The target is a cupin type-2 domain-containing protein from Mycobacterium.

Target sequence: MFVSNAREAEPFVAADLSEIRLLVDRATMGIASVSLAHATVAAGAETMWHRLDDTDEIYFVLSGRGLISVGDESRMVGRGDTVWIPAGTPQKIQNVGPGPLAFLCACGPAYVPECDQRVVP

Starting minibinder sequence: SLGFLNQLSPEDLRLAFQSFDYLKRAAAATPEEREKIKKEFYAFIKKNGITDPEDLKDMIAMLDAFADGKASPEIALEFIASMYKDR

Predicted structure:
């Protein structure tokens, strides 16, 4: 059994300018089937367009409000919303709220840096 | 993107634009006047179905952010509209 707490995870700023905390990841646990991270996007900020090749991603919004773009579709999302981002599909999220936008990022298979591609839609 | 507004009912659109008028009034106000406008805005949004305490707090925070020049009109209006759609 493995237990992690987001408060104890060391944050880092990802290339897309989000603040990331790894909760369950391949490097720490050797898991290939799934990964989980906590992400924060500051007010007035947005992620860069990117895609994850060969892995599906799910966002679960914890707090705040965002404008999520998946391929050529866009939607407003807030607390409790879940977004499926199919493997290979360009994605971006913009924080449209007054405070931090926080969400969980689940990947299946587990995230690896090699799958993460910067894109122009 | 203001395309989201096309997904709202006429009533939600009306409430969103009325709410945005409070933000514009606050941006033109003195600090003392802004506090009075915030109290009026709080009562207005609560009367119109924004009852979750975190949502009420976030609506007031957006008024302050807009009045301080920290949120664009497009972002402020999209945020407000999403609150009415989800209420």
């Amino acid at each position: 059994m493995f237990v992690s707490n987001a408060r104890e995870a060391e944050p880092f700023v990802a290339a897309d300018l989000s603040e990331i905390r790894l909760l369950v990841d391949r490097a720490t646990m050797g898991i290939a089937s799934v990964s989980l991270a906590h992400a924060t996007v500051a007010a007035g900020a947005e992620t860069m367009w990117h895609r994850l090749d060969d892995t599906d991603e799910i966002y679960f919004v914890l707090s705040g409000r965002g404008l999520i773009s998946v391929g050529d579709e866009s939607r407003m999302v807030g607390r409790g919303d879940t977004v499926w981002i199919p493997a290979g599909t360009p994605q971006k999220i913009q924080n449209v709220g007054p405070g931090p936008l926080a969400f969980l990022c689940a990947c299946g298979p587990a995230y690896v840096p090699e799958c993460d591609q910067r894109v122009v839609p | 993107s203001l395309g989201f507004l096309n997904q709202l009912s006429p009533e939600d659109l009306r409430l969103a634009f009325q709410s945005f008028d409070y933000l514009k009034r606050a941006a033109a106000a003195t600090p003392e006047e802004r506090e009075k406008i915030k109290k009026e805005f709080y009562a207005f949004i609560k009367k119109n179905g924004i009852t979750d305490p975190e949502d009420l707090k976030d609506m007031i925070a957006m008024l302050d952010a807009f009045a301080d020049g920290k949120a664009s009109p497009e972002i402020a209006l999209e945020f407000i509209a999403s609150m009415y759609k989800d209420r």

Every structure and every statement about binding here comes from computational prediction rather than measurement.

## Trial 1: position 62

The first mutation puts valine in place of Met62, in the binder's fourth helix. The starting design, which serves as the template until a variant surpasses it, has no reliable placement on the target, so its contacts are unknown. Valine is expected to weaken binding. The variant cannot be placed either, leaving the loss unexplained.

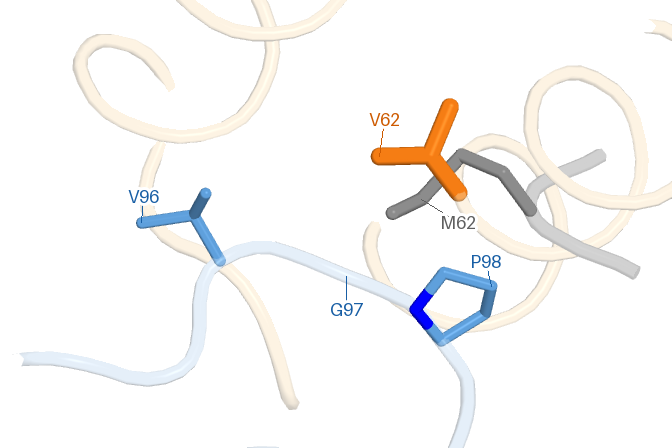
Valine (orange) in place of Met62 (gray), with target Val96, Gly97 and Pro98 (blue). Here and below, any dashes link polar atoms that lie close in one sampled model; the discussion ignores those that don't recur across predictions.

## Trial 2: position 4

Tyrosine in place of Phe4 adds a hydroxyl to a first-helix ring with no assignable contacts. Introduced into this binder, it is a predicted setback. The docking remains uncertain and offers no reason.

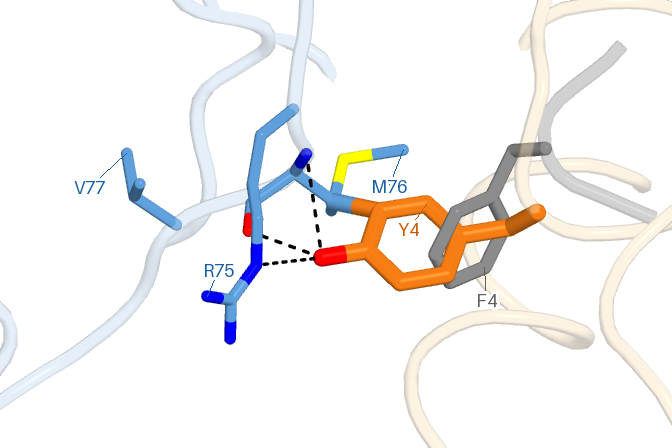
Tyrosine in place of Phe4, with target Arg75, Met76 and Val77.

## Trial 3: position 83

Glutamine in place of Met83 makes a fifth-helix site with unknown partners more polar. Where this mutation is made, predicted affinity slips. Again, there is no dependable complex to interpret.

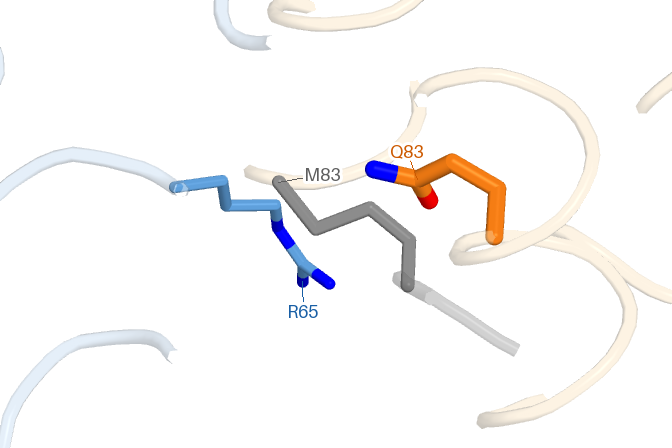
Glutamine in place of Met83, with target Arg65.

## Trial 4: position 86

Threonine in place of Asp86 removes a fifth-helix charge whose contacts are likewise undefined. For predicted binding, the mutation is neutral. The placement stays unresolved, and the template is unchanged.

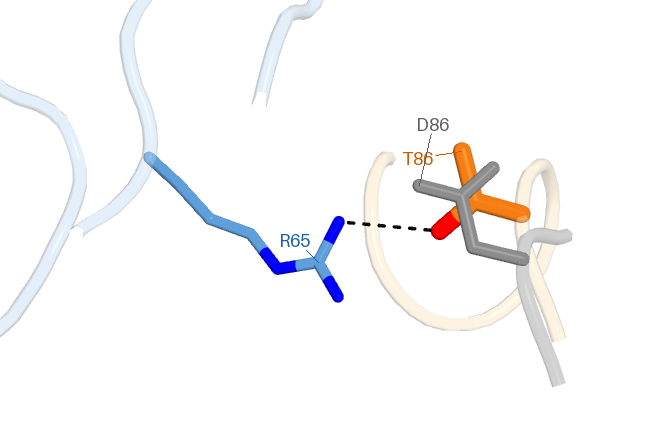
Threonine in place of Asp86, with target Arg65.

## Trial 5: position 75

Asparagine in place of Ile75 puts a small amide at a fifth-helix site with no established contacts. It is expected to improve binding greatly, and the variant becomes the template. The binder now takes a defined position, with Asn75 hydrogen-bonding to target Gln94 and resting against target Val96. This directional bond plausibly helps fix its orientation.

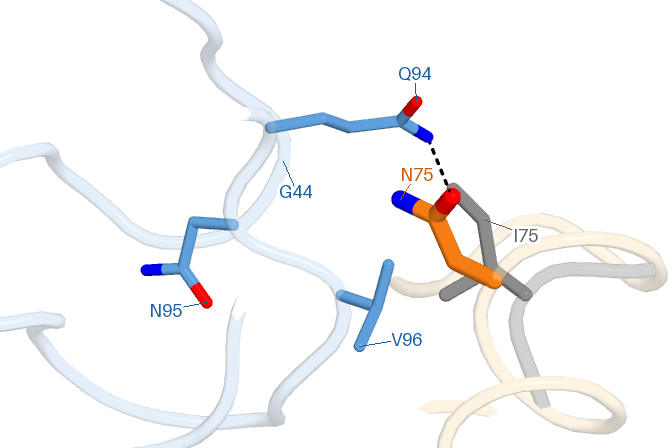
Asparagine in place of Ile75, with target Gly44, Gln94, Asn95 and Val96.

## Trial 6: position 78

Leucine in place of Glu78 replaces a fifth-helix acid that only grazes target Met76, Gln94 and Val96. In this binder, it brings a large predicted improvement and is carried forward. Leu78 lies against target Val96, whose nonpolar side chain probably suits leucine better than a carboxylate that is costly to strip of water.

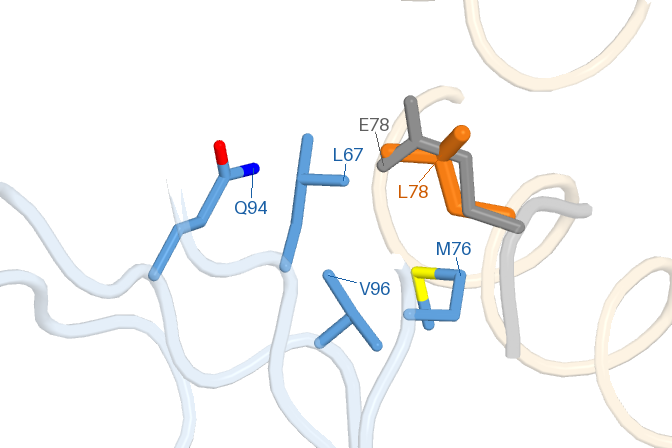
Leucine in place of Glu78, with target Leu67, Met76, Gln94 and Val96.

## Trial 7: position 86

Alanine in place of Asp86 truncates a side chain that now forms a salt bridge with target Arg65. With this mutation, computed affinity falls, so aspartate stays. Ala86 makes no lasting contact, suggesting that the charge pair matters in the docked template.

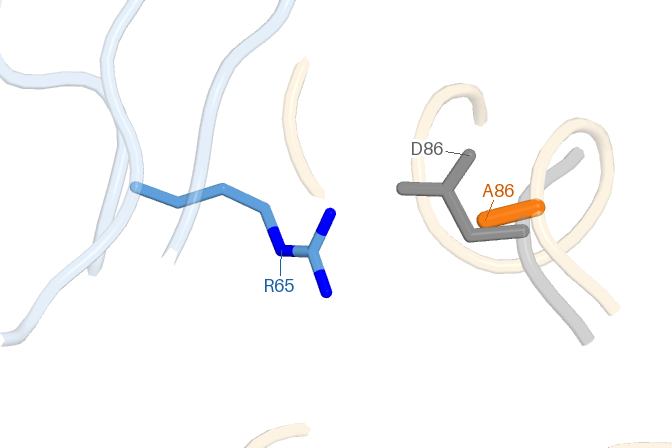
Alanine in place of Asp86, with target Arg65.

## Trial 8: position 75

Isoleucine in place of Asn75 restores the starting residue. On the target, the asparagine hydrogen-bonds to Gln94 and the Asn95 backbone and touches Val96. For predicted binding, the reversal is detrimental. Ile75 still meets target Val96, but both hydrogen bonds vanish and binder Leu78 loses its contact with that valine. The amide therefore seems to help position its neighbour as well.

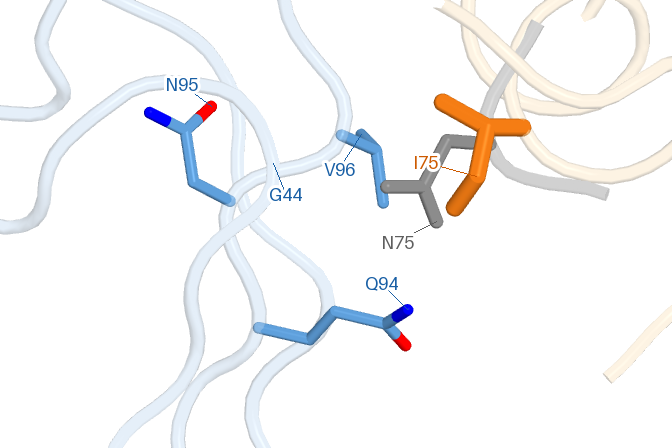
Isoleucine in place of Asn75, with target Gly44, Gln94, Asn95 and Val96.

## Trial 9: position 65

Serine in place of Ala65 alters a residue of the binder's fourth helix that just brushes target Pro98. It is expected to leave binding as is, and is not kept. Serine makes the same faint contact, its hydroxyl apparently finding no partner on the target.

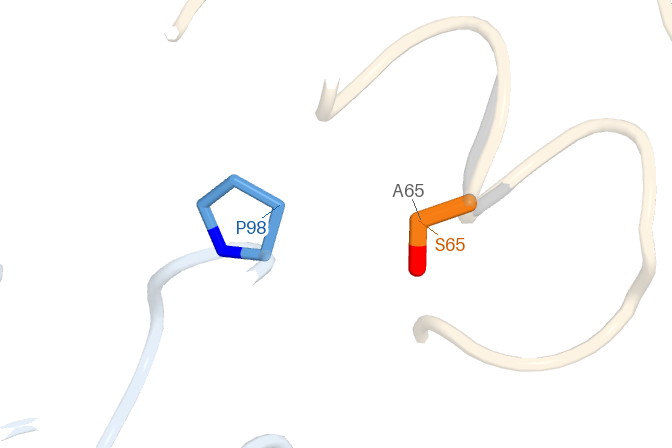
Serine in place of Ala65, with target Pro98.

## Trial 10: position 79

Leucine in place of Phe79 removes a fifth-helix ring seated against target Arg65, Val96, Gly97 and Pro98. Introduced here, it is a setback for modelled binding. Leu79 reaches only target Arg65, while binder Ser82 and Asp86 lose their bonds to that arginine and binder Asp52 loses its bridge to target Arg79.

New contacts from the binder's Ser1 backbone, Phe4 and Asp55 to target Gln94, Leu67 and Arg65, respectively, do not compensate. The broad ring probably holds the interface in register.

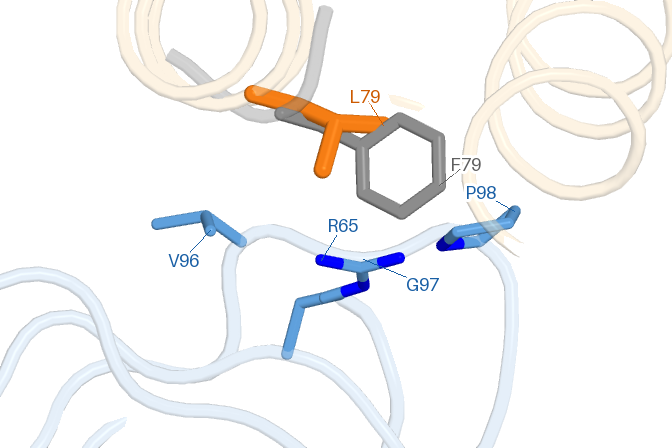
Leucine in place of Phe79, with target Arg65, Val96, Gly97 and Pro98.

## Trial 11: position 54

Arginine in place of Glu54 reverses a fourth-helix charge lying against target Arg79. Where this mutation is made, predicted affinity is preserved, and the template keeps glutamate. Arg54 maintains the contact despite the like charges, perhaps because flexible side chains and surrounding water soften the repulsion.

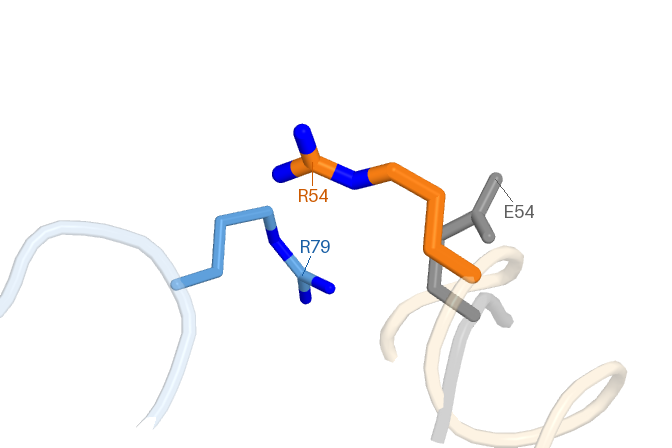
Arginine in place of Glu54, with target Arg79.

## Trial 12: position 83

Lysine in place of Met83 adds a positive charge where methionine leans on target Arg65. For binding, it is predicted to be detrimental. Lys83 retains the contact, but binder Ser82 loses its hydrogen bond to that arginine, and binder Asp52 its bridge to target Arg79. Repulsion between lysine and the nearby arginine likely unsettles these pairings.

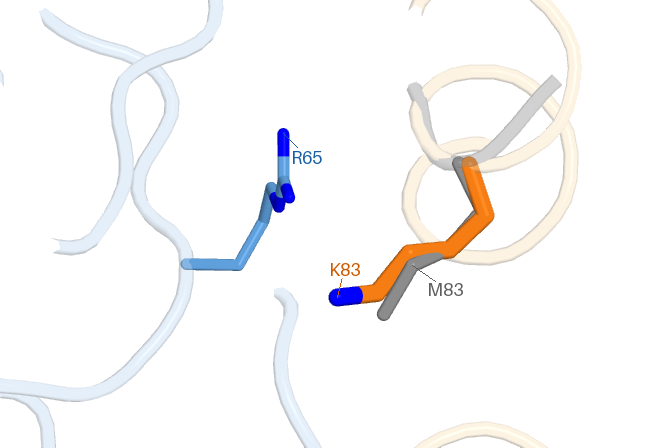
Lysine in place of Met83, with target Arg65.

## Trial 13: position 83

Valine in place of Met83 offers a short, branched side chain at the same contact with target Arg65. It is expected to improve binding and joins the template. Val83 still touches the arginine, which gains a salt bridge from binder Asp55 and a hydrogen bond from the backbone of binder Ser82. A compact nonpolar residue may leave room for these bonds, consistent with the poorer showing of the longer, polar glutamine and lysine.

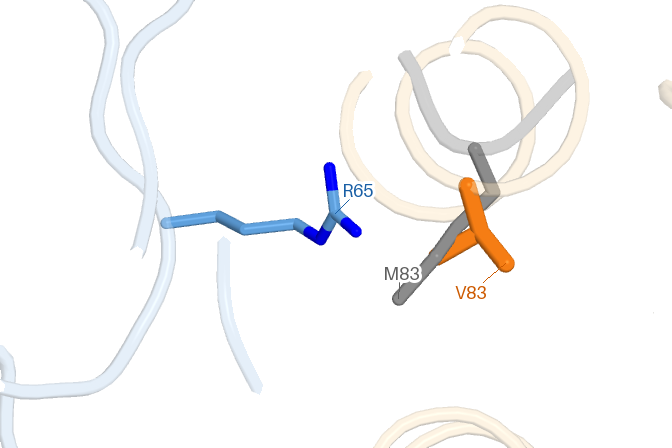
Valine in place of Met83, with target Arg65.

## Trial 14: position 52

Tryptophan in place of Asp52 replaces a loop residue that forms a salt bridge with target Arg79. In this binder, the mutation sets predicted binding back. Trp52 finds no stable contact. Binder Glu54 takes up a bridge to the arginine and binder Leu78 reaches target Met76, but these apparently cannot replace the loop's attachment.

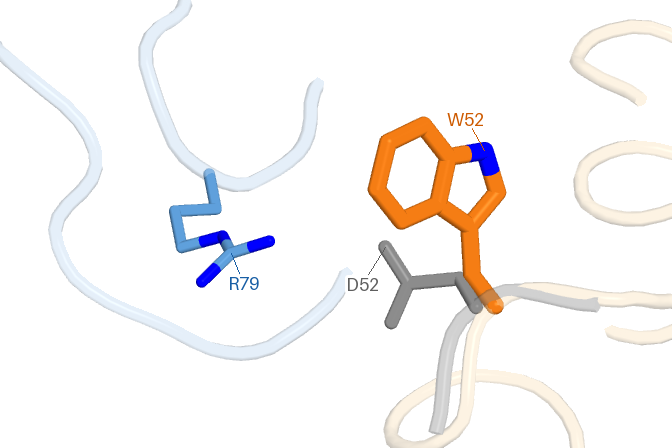
Tryptophan in place of Asp52, with target Arg79.

## Trial 15: position 4

Tyrosine in place of Phe4 returns, now on a template where the ring rests on target Met76. With this mutation, computed affinity holds steady, and phenylalanine stays. Tyr4 keeps the contact and binder Leu78 also meets that methionine, but the hydroxyl gains no bond to the target. The contrast with trial 2 suggests that a mutation's effect depends on its background.

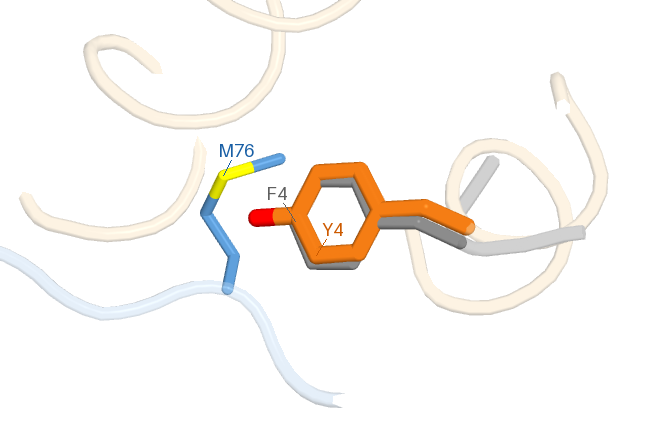
Tyrosine in place of Phe4, with target Met76.

## Trial 16: position 58

Glutamate in place of Asp58 lengthens a fourth-helix acid that scarcely reaches target Pro98. For modelled binding, the mutation is neutral, and it is not retained. Glu58 only skims target Gly64 and Pro98, so the position appears peripheral.

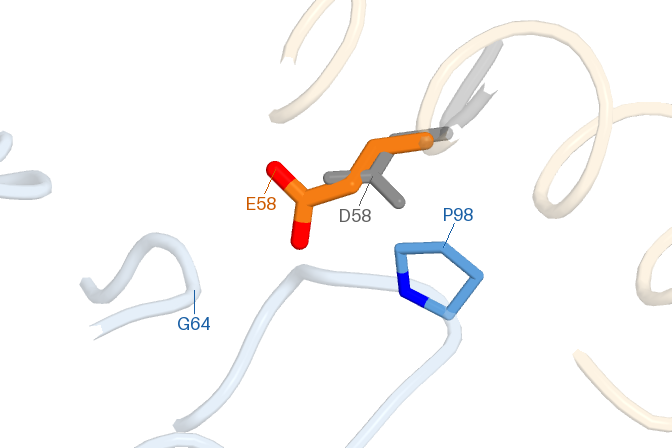
Glutamate in place of Asp58, with target Gly64 and Pro98.

## Trial 17: position 4

Valine in place of Phe4 shrinks the side chain lying on target Met76. It is expected to strengthen binding and is kept. Val4 nestles against target Leu67, Arg75 and Met76, and binder Gln7 gains a hydrogen bond to the backbone of target Ser74. The smaller residue probably lets the first helix approach these strands, although binder Lys85 now sits near the like charge of target Arg75.

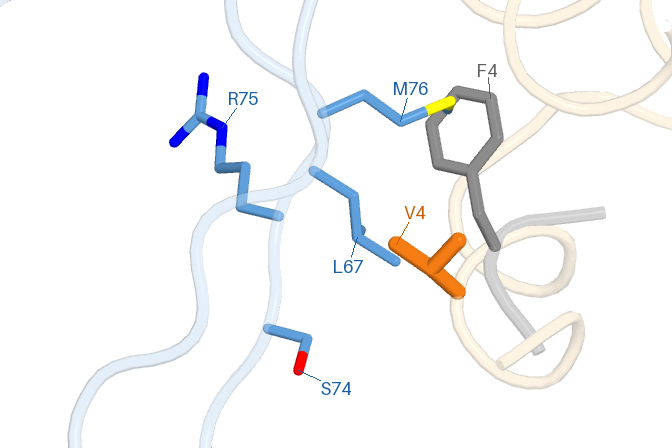
Valine in place of Phe4, with target Leu67, Ser74, Arg75 and Met76.

## The best design and the target's preferences

The best design comes from trial 17 and carries four mutations, giving Val4, Asn75, Leu78 and Val83. It is predicted to bind far better than the start, through a confidently modelled interface.

Final sequence: SLGVLNQLSPEDLRLAFQSFDYLKRAAAATPEEREKIKKEFYAFIKKNGITDPEDLKDMIAMLDAFADGKASPENALLFIASVYKDR

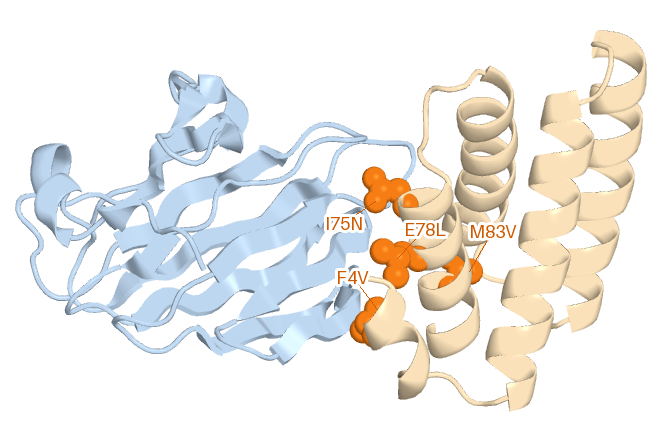
The final complex, with the target pale blue, the binder pale orange and side chains differing from the start as orange spheres.

The predictions favor an interface carried mainly by the binder's fifth helix. Along the target stretch from Gln94 to Pro98, they prefer a hydrogen-bonding amide at binder position 75, a nonpolar leucine at 78 and an aromatic ring at 79. Target Arg65 is best served by binder acids at 55 and 86, hydrogen bonds from Ser82 and a compact nonpolar residue at 83. Beyond this core, they favor an acid at binder position 52 for target Arg79, and a small branched hydrophobe at 4 against target Leu67, Arg75 and Met76.

Binder positions 54, 58 and 65 tolerate the one substitution tried at each. The predictions disfavor lysine or glutamine at 83, isoleucine at 75, leucine at 79 and nonpolar replacements for the bridging acids at 52 and 86. Valine at 62 is also disfavored, though it is tested only before the binder has a defined placement.